# A minibinder for a gammaproteobacterial phage tail protein

The target was a phage tail protein from Gammaproteobacteria.

Target sequence: MAEMMLGGIAIRLQSGAPVQEYSPLGGVTVARRSGGAAVKIQHWRKTGITIRGTGWMGPGFAGLDFSQPLELRCTKQQSLSTTALTGTLPGTPRPDDSPWALAYVDGDWRRTPVAVAPDRTFTITAVPGALQYQVCWRPVFMVFCEPPPESMDPASNTHDWTITAEEI

Starting binder: GRMTEEELIRFAMEELRRRGQSEFFVNVVRRVLREIFKESGEEEMTAREALMIVLDMPGIYDADERRALFEIMREVERR

Structure prediction before any mutation:
Amino acid sequence: MAEMMLGGIAIRLQSGAPVQEYSPLGGVTVARRSGGAAVKIQHWRKTGITIRGTGWMGPGFAGLDFSQPLELRCTKQQSLSTTALTGTLPGTPRPDDSPWALAYVDGDWRRTPVAVAPDRTFTITAVPGALQYQVCWRPVFMVFCEPPPESMDPASNTHDWTITAEEI
Amino acid sequence: GRMTEEELIRFAMEELRRRGQSEFFVNVVRRVLREIFKESGEEEMTAREALMIVLDMPGIYDADERRALFEIMREVERR
């Protein structure tokens, strides 16, 4: 299984993988339809990523230049819902892990093949009777982030730490 | 029925918690709902209307989170 990576450095914990959380950066834009029906267009521009762990993160972070954009490869999935068999991913799959799809059929989610091209266009293999599909991927971002707290000691396994990253 | 922002947020948070979703994710949905009401200017919305907008946001939910939202929306449709 692919590891979480920041600036090419794998993030490894003795007690498990870091927790990753995504949130929208920026607001939601909503538009009203004429004729009284409220149909909304949501828009946010970028993803915020929070990475939390306990214990040793590895010594490689000391060599990273946090004043520059860094590549962040995550292991928590992103997804979209669609009733269409084709579309474009709003995010970029990490290059070392293939996207996948699920179909909602007979009250269950089943795996179905999906092809994703380099331009992020996808094609889902149809499943008869499916009411909805999901396309799923593990993302890569280019981010600015703050370095971990200065007091974090690589030899210590007792500290909780948080890194907050923002997609450029 | 139509719900106020507060009623709808309470409904959504309760349903997500019942389905075992993390407090972080529950709070993401709360913030999205607040923005939907703020930007729309609506005083009330049906749960279906609001959840369809929440569910349609791509690129921030993992598959389990998205499935939970989908299942809540399906249950609302049966009512």

Every complex described here was modeled, and every binding outcome is a prediction drawn from those models rather than a measurement.

## Helices 2 and 3

The first mutant, F24Y, was a far poorer predicted binder than the starting design. Phe24, on binder helix 2, had rested against target Glu21, and the tyrosine version could not be placed reliably. The site may not accommodate an added hydroxyl.

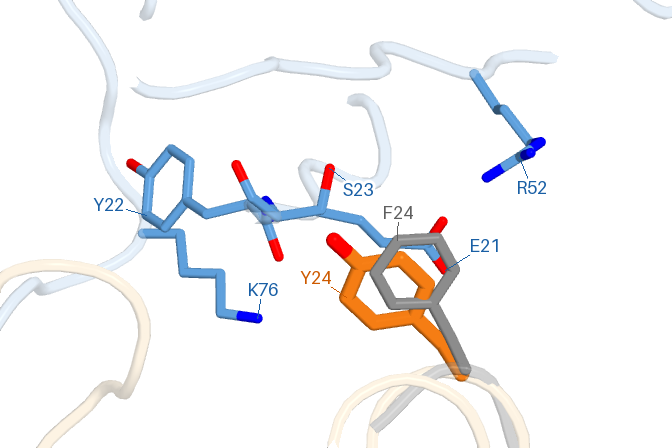
F24Y laid onto the parent's pose, with the old side chain gray, the new one orange, and target residues including Glu21, Tyr22 and Ser23 blue. Throughout, dashed lines are the polar contacts of just the one model drawn; the text follows the consensus of the predictions, so the two can differ.

The combination of E35S, E39Q, I53V and L55F was computed to be favorable and became the parent sequence. On binder helix 2, Glu39 had simply leaned on target Val30, whereas Gln39, whose amide can donate hydrogen bonds, bonded to the backbone of target Val28 and Val30. The shorter Ser35 mostly withdrew from target Val28. On helix 3, previously idle positions engaged: Val53 met target Val39 and Ile41, and Phe55 met target Ser81 and Gln132. These gains plausibly outweighed the lost salt bridge between binder Glu42 and target Arg32, though no single mutation can take the credit.

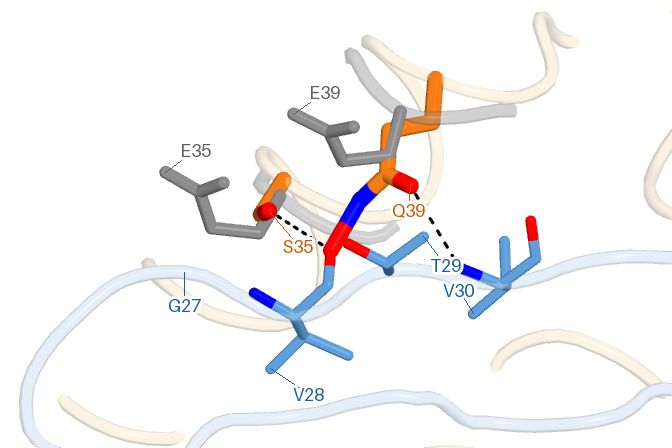
E39Q and E35S beside target Val28, Thr29 and Val30.

## The loop before helix 4 and the surrounding helices

Together, I36S, E49D, Y61R and R67G were predicted to be very harmful, leaving no trustworthy pose. In the parent sequence, Ile36 had touched target Val30, Glu49 had paired with target Arg32, Tyr61 had bonded to target Ser79, and Arg67 had lain on target Trp109. Any of these could have mattered.

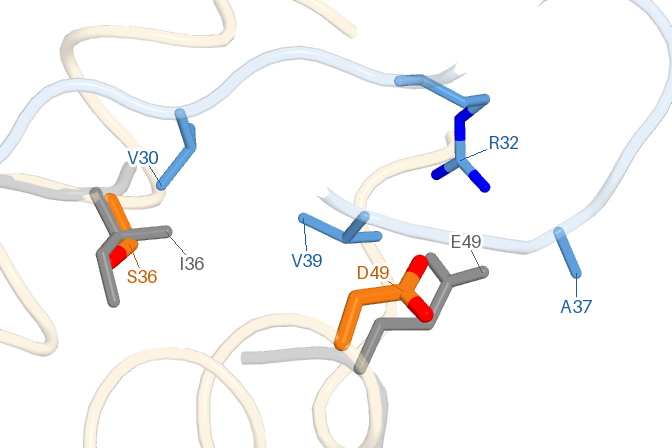
E49D and I36S on the parent's pose, near target Val30, Arg32 and Val39.

Y61S alone gave a much poorer predicted binder with no settled placement. Binder Tyr61, in the loop before helix 4, had hydrogen-bonded to target Ser79 through its backbone, which serine could also do. The contacts therefore did not explain the loss; perhaps the ring helped hold the loop in shape.

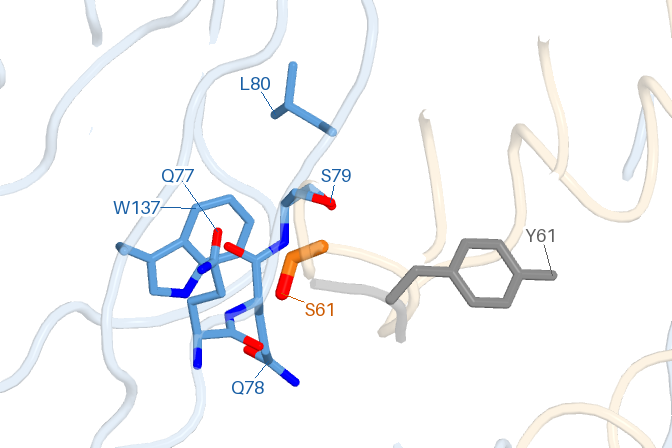
Y61S on the parent's pose, alongside target Gln78, Ser79 and Trp137.

D56S was computed to be strongly unfavorable. Asp56, on binder helix 3, had only grazed target Ser81, and serine made no lasting contact. Elsewhere, binder Gln39 lost its hydrogen bond to target Val30, and binder Met57 moved from target Ile41 to Trp44. That suggested a wider shift in seating, since the local change seemed too small to account for the result.

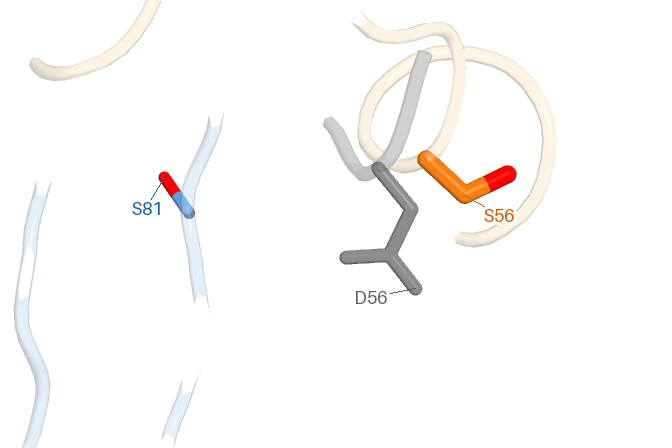
D56S next to target Ser81.

The mutant carrying F24L, V53A, Y61K and R67L was a far poorer predicted binder, and its position was unresolved. It removed the binder's Phe24 ring from target Glu21, Tyr22 and Ser23, shortened the valine against target Val39 and Ile41, and changed the partner of target Trp109. Losing binder Tyr61 might have sufficed by itself.

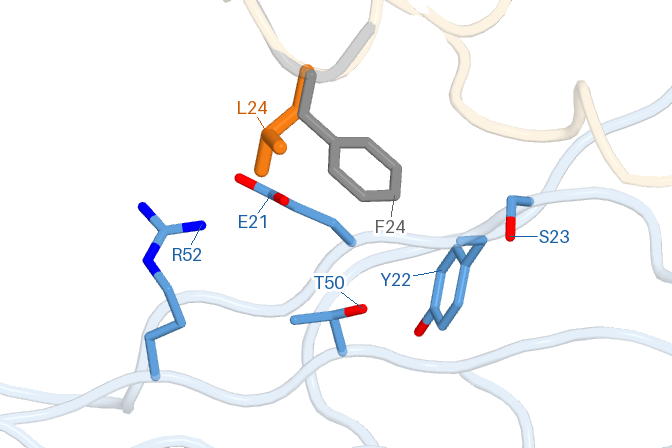
F24L on the parent's pose, facing target Glu21, Tyr22 and Ser23.

Combining F24Q, V28L, P58V and G59K was predicted to be severely harmful, and no convincing complex emerged. Binder Pro58 had sat against target His43 and Pro90, while the backbone of binder Gly59 had bonded to target Gln78 and Ser79. Proline and glycine have unusual backbone preferences, so replacing them may have reshaped the loop, although the loss of Phe24 confounded that reading.

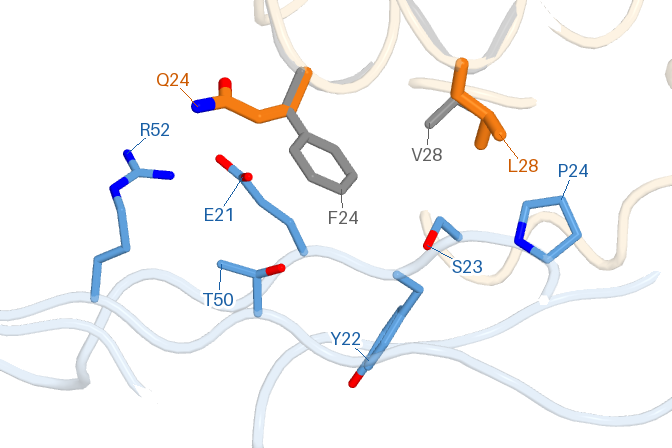
F24Q and V28L on the parent's pose, near target Glu21 through Pro24.

## Helix 4 at target Trp109

R67F was predicted to be harmless but brought no gain, so it was not kept. Phenylalanine lay against target Trp109 as arginine had. Binder Phe70 lost its own contact with that tryptophan, while binder Phe24 picked up target Thr50.

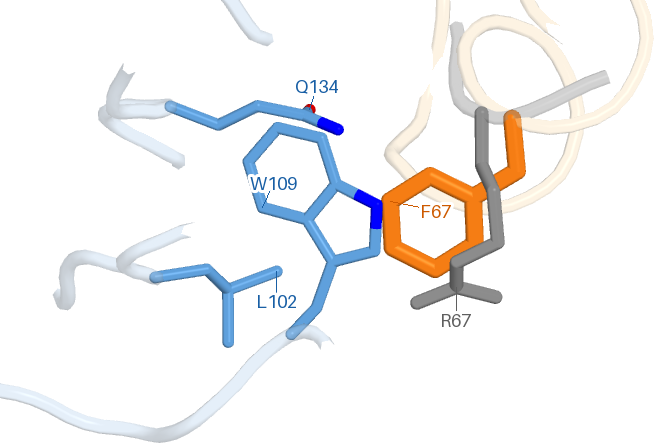
R67F among target Leu102, Trp109 and Gln134.

R67M produced a better predicted binder and was carried into the parent sequence. Methionine also rested on target Trp109, and no contacts changed elsewhere, so the reason was not evident. An uncharged, flexible chain may fit against the indole better than either a charged arginine or a rigid phenyl ring.

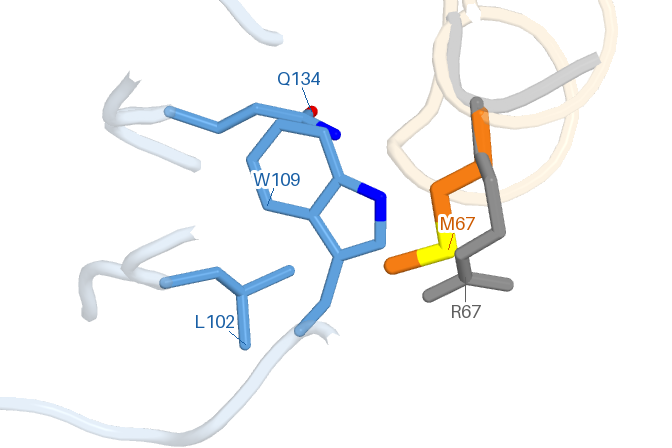
R67M among target Leu102, Trp109 and Gln134.

## Along the target strands at Ser23 and Ser79

F24Y, made in the new parent sequence, was again computed to be highly unfavorable, with no dependable pose. Binder Phe24 had been nestled against target Glu21, Tyr22, Ser23 and Thr50. The same result in both backgrounds supported the idea that the hydroxyl was either crowded or costly to bury.

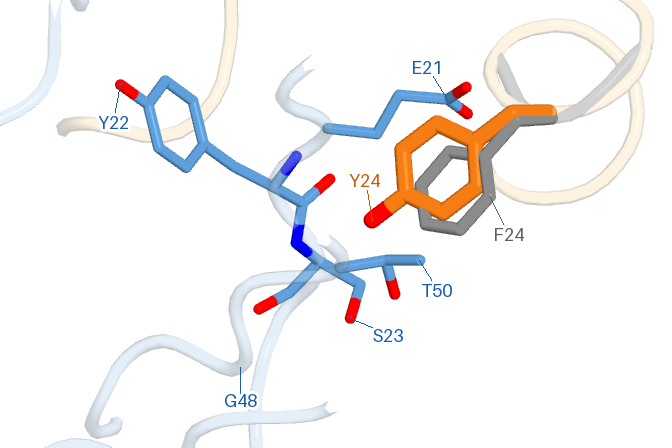
F24Y on the parent's pose, beside target Glu21, Tyr22, Ser23 and Thr50.

F24Y with A63G, R66Y and R74Q made a much poorer predicted binder that could not be positioned with confidence. On helix 4, binder Arg66 had hydrogen-bonded to target Ser79, and binder Arg74 to target Tyr104. Because F24Y was so damaging alone, this mutant revealed little about those arginines.

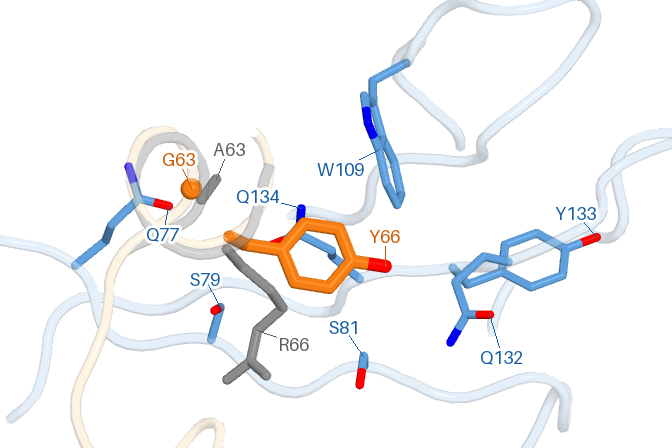
R66Y and A63G on the parent's pose, near target Gln77, Ser79 and Gln134.

The set F24L, I60L, Y61L and E71R was predicted to be very harmful, with no clear binding arrangement. Binder Ile60 had fitted against target Ser23, Pro24 and Trp44, whereas Glu71 had scarcely reached target Tyr104. Leucine kept positions 24, 60 and 61 hydrophobic, hinting that shape mattered too, but the mutations were not separated.

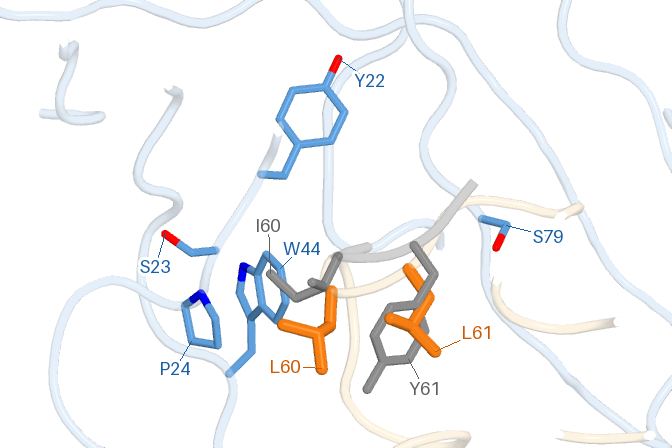
I60L and Y61L on the parent's pose, with target Ser23, Pro24, Trp44 and Ser79.

## The target segment from Lys76 to Ser81

E65K was computed to be strongly unfavorable. Glu65, on binder helix 4, had formed a salt bridge with target Lys76. Reversing the charge presumably turned attraction into repulsion, and the model no longer found a reliable pose.

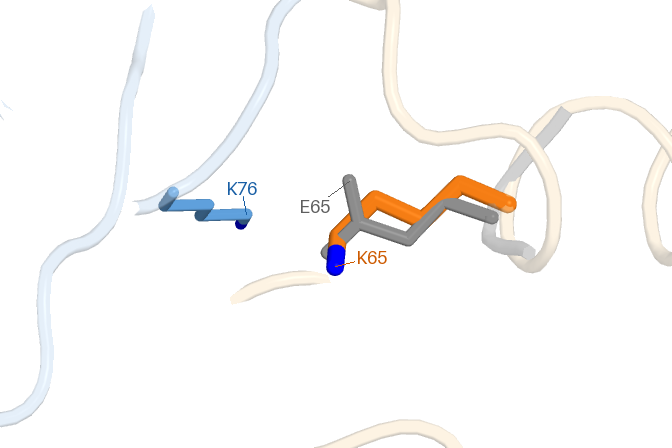
E65K on the parent's pose, opposite target Lys76.

With Q39K, A63Q, R66V and E71L, the design became a far poorer predicted binder of uncertain placement. Valine cannot reproduce the hydrogen bonds from binder Arg66 to target Ser79, and is probably too short to span target Leu80, Ser81 and Gln134. The binder also gave up the Gln39 amide that had held the target backbone, so the cause remained ambiguous.

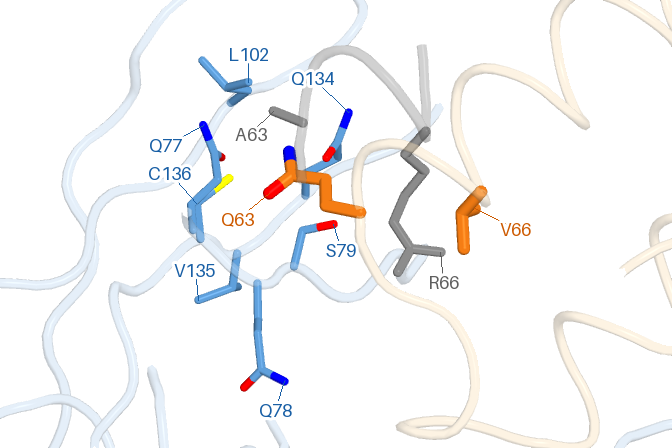
A63Q and R66V on the parent's pose, near target Gln77, Ser79 and Gln134.

R2M, E49N, F55Y and Y61I were jointly predicted to be highly harmful, and the complex was ill defined. Binder Arg2 and Glu49 had made no persistent target contact in this parent sequence. Suspicion fell instead on losing Tyr61, or on adding a hydroxyl where Phe55 met target Ser81 and Gln132.

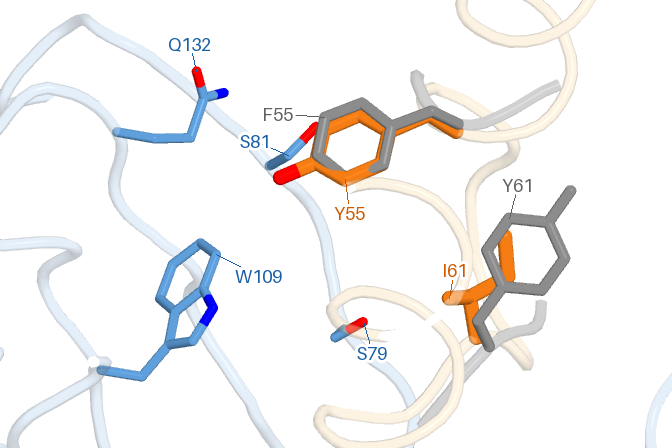
F55Y and Y61I on the parent's pose, beside target Ser79, Ser81 and Gln132.

The mutant with S22M, E44D, I60V and R66N was computed to be very unfavorable and lacked a credible pose. Binder Ser22 and Glu44 had only brushed the target. The likelier causes were trimming Ile60 against target Pro24 and Trp44, or replacing Arg66 with a polar residue of much shorter reach.

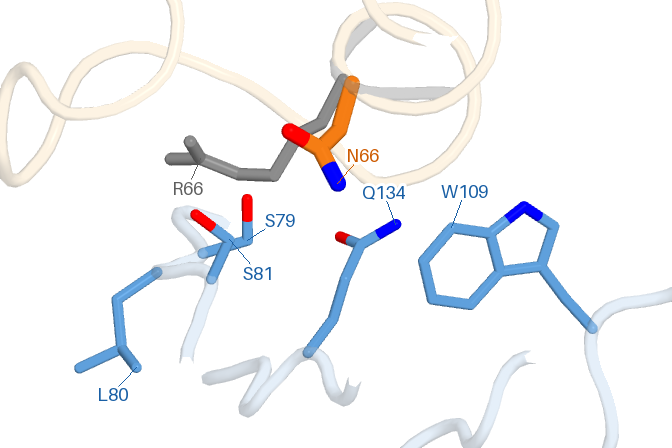
R66N on the parent's pose, with target Ser79, Leu80, Ser81 and Gln134.

D62Y yielded a much poorer predicted binder that the model could not seat securely. Asp62, in the binder loop, had been tucked against target Lys76 and Gln77. A small acid plausibly suited that polar, positively charged spot better than a bulky ring.

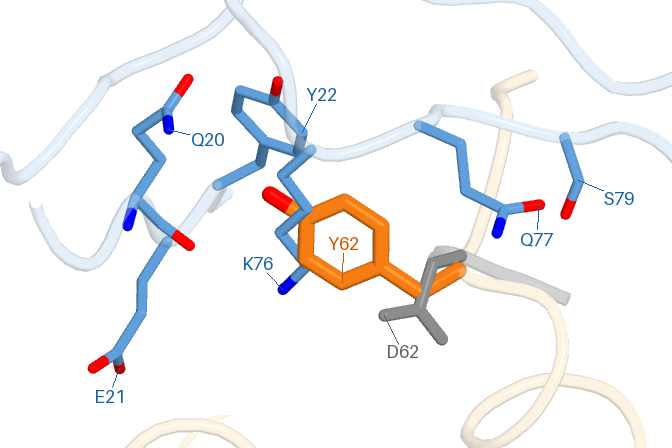
D62Y on the parent's pose, near target Glu21, Lys76 and Gln77.

A63T was predicted to be harmful, though less drastically. Binder Ala63 had bonded to target Gln77 through its backbone, whereas threonine used its side chain. Farther away, binder Val53 left target Val39 for Lys40 and Gln42, and binder Gln39 lost its packing on target Val30. The branched residue may have nudged the whole binder out of position.

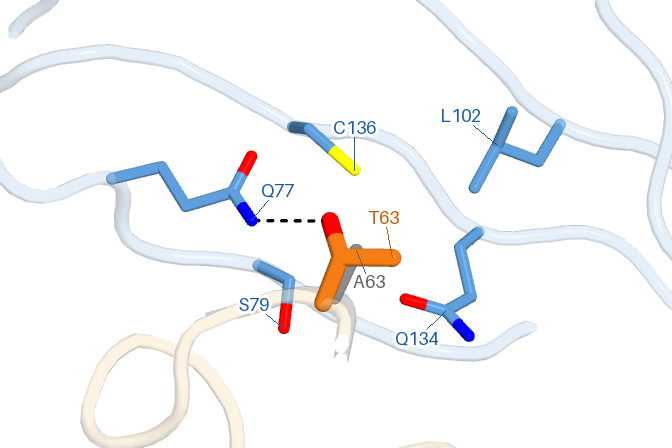
A63T among target Gln77, Ser79, Leu102 and Cys136.

## The whole interface

The best design carried E35S, E39Q, I53V, L55F and R67M. It was a better predicted binder than the starting design, with a confidently modeled interface.

Final binder: GRMTEEELIRFAMEELRRRGQSEFFVNVVRRVLRSIFKQSGEEEMTAREALMVVFDMPGIYDADERMALFEIMREVERR

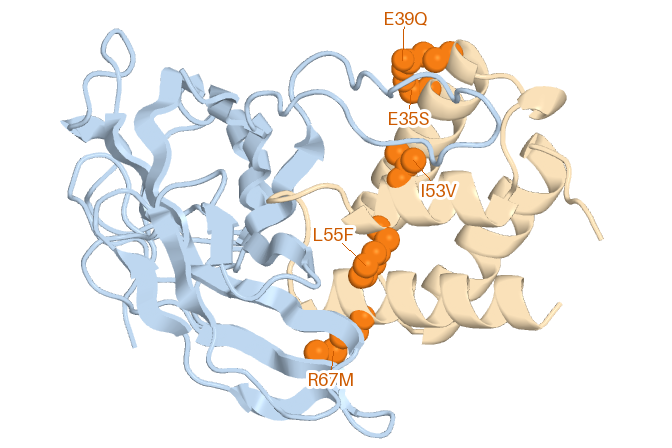
The final complex, with the target pale blue, the binder pale orange, and side chains that differ from the start as orange spheres.

The predictions favored a binder loop whose Gly59 and Tyr61 paired backbone to backbone with target Ser79, while Pro58 and Ile60 covered target Trp44. Nearby, they favored binder Asp56 by target Ser81, acidic Asp62 and Glu65 by target Lys76, and a small Ala63. The binder's long Arg66 also bonded to target Ser79, although it was never mutated alone.

Around that core, the models preferred phenylalanine at binder position 24 and methionine at 67, against target Trp109. An amide at binder position 39 and hydrophobic residues at 53 and 55 were favored as part of a group. The predictions argued against a hydroxyl on the ring at 24, serine at 56, loss of the tyrosine at 61, added bulk at 62 or 63, and a positive charge at 65.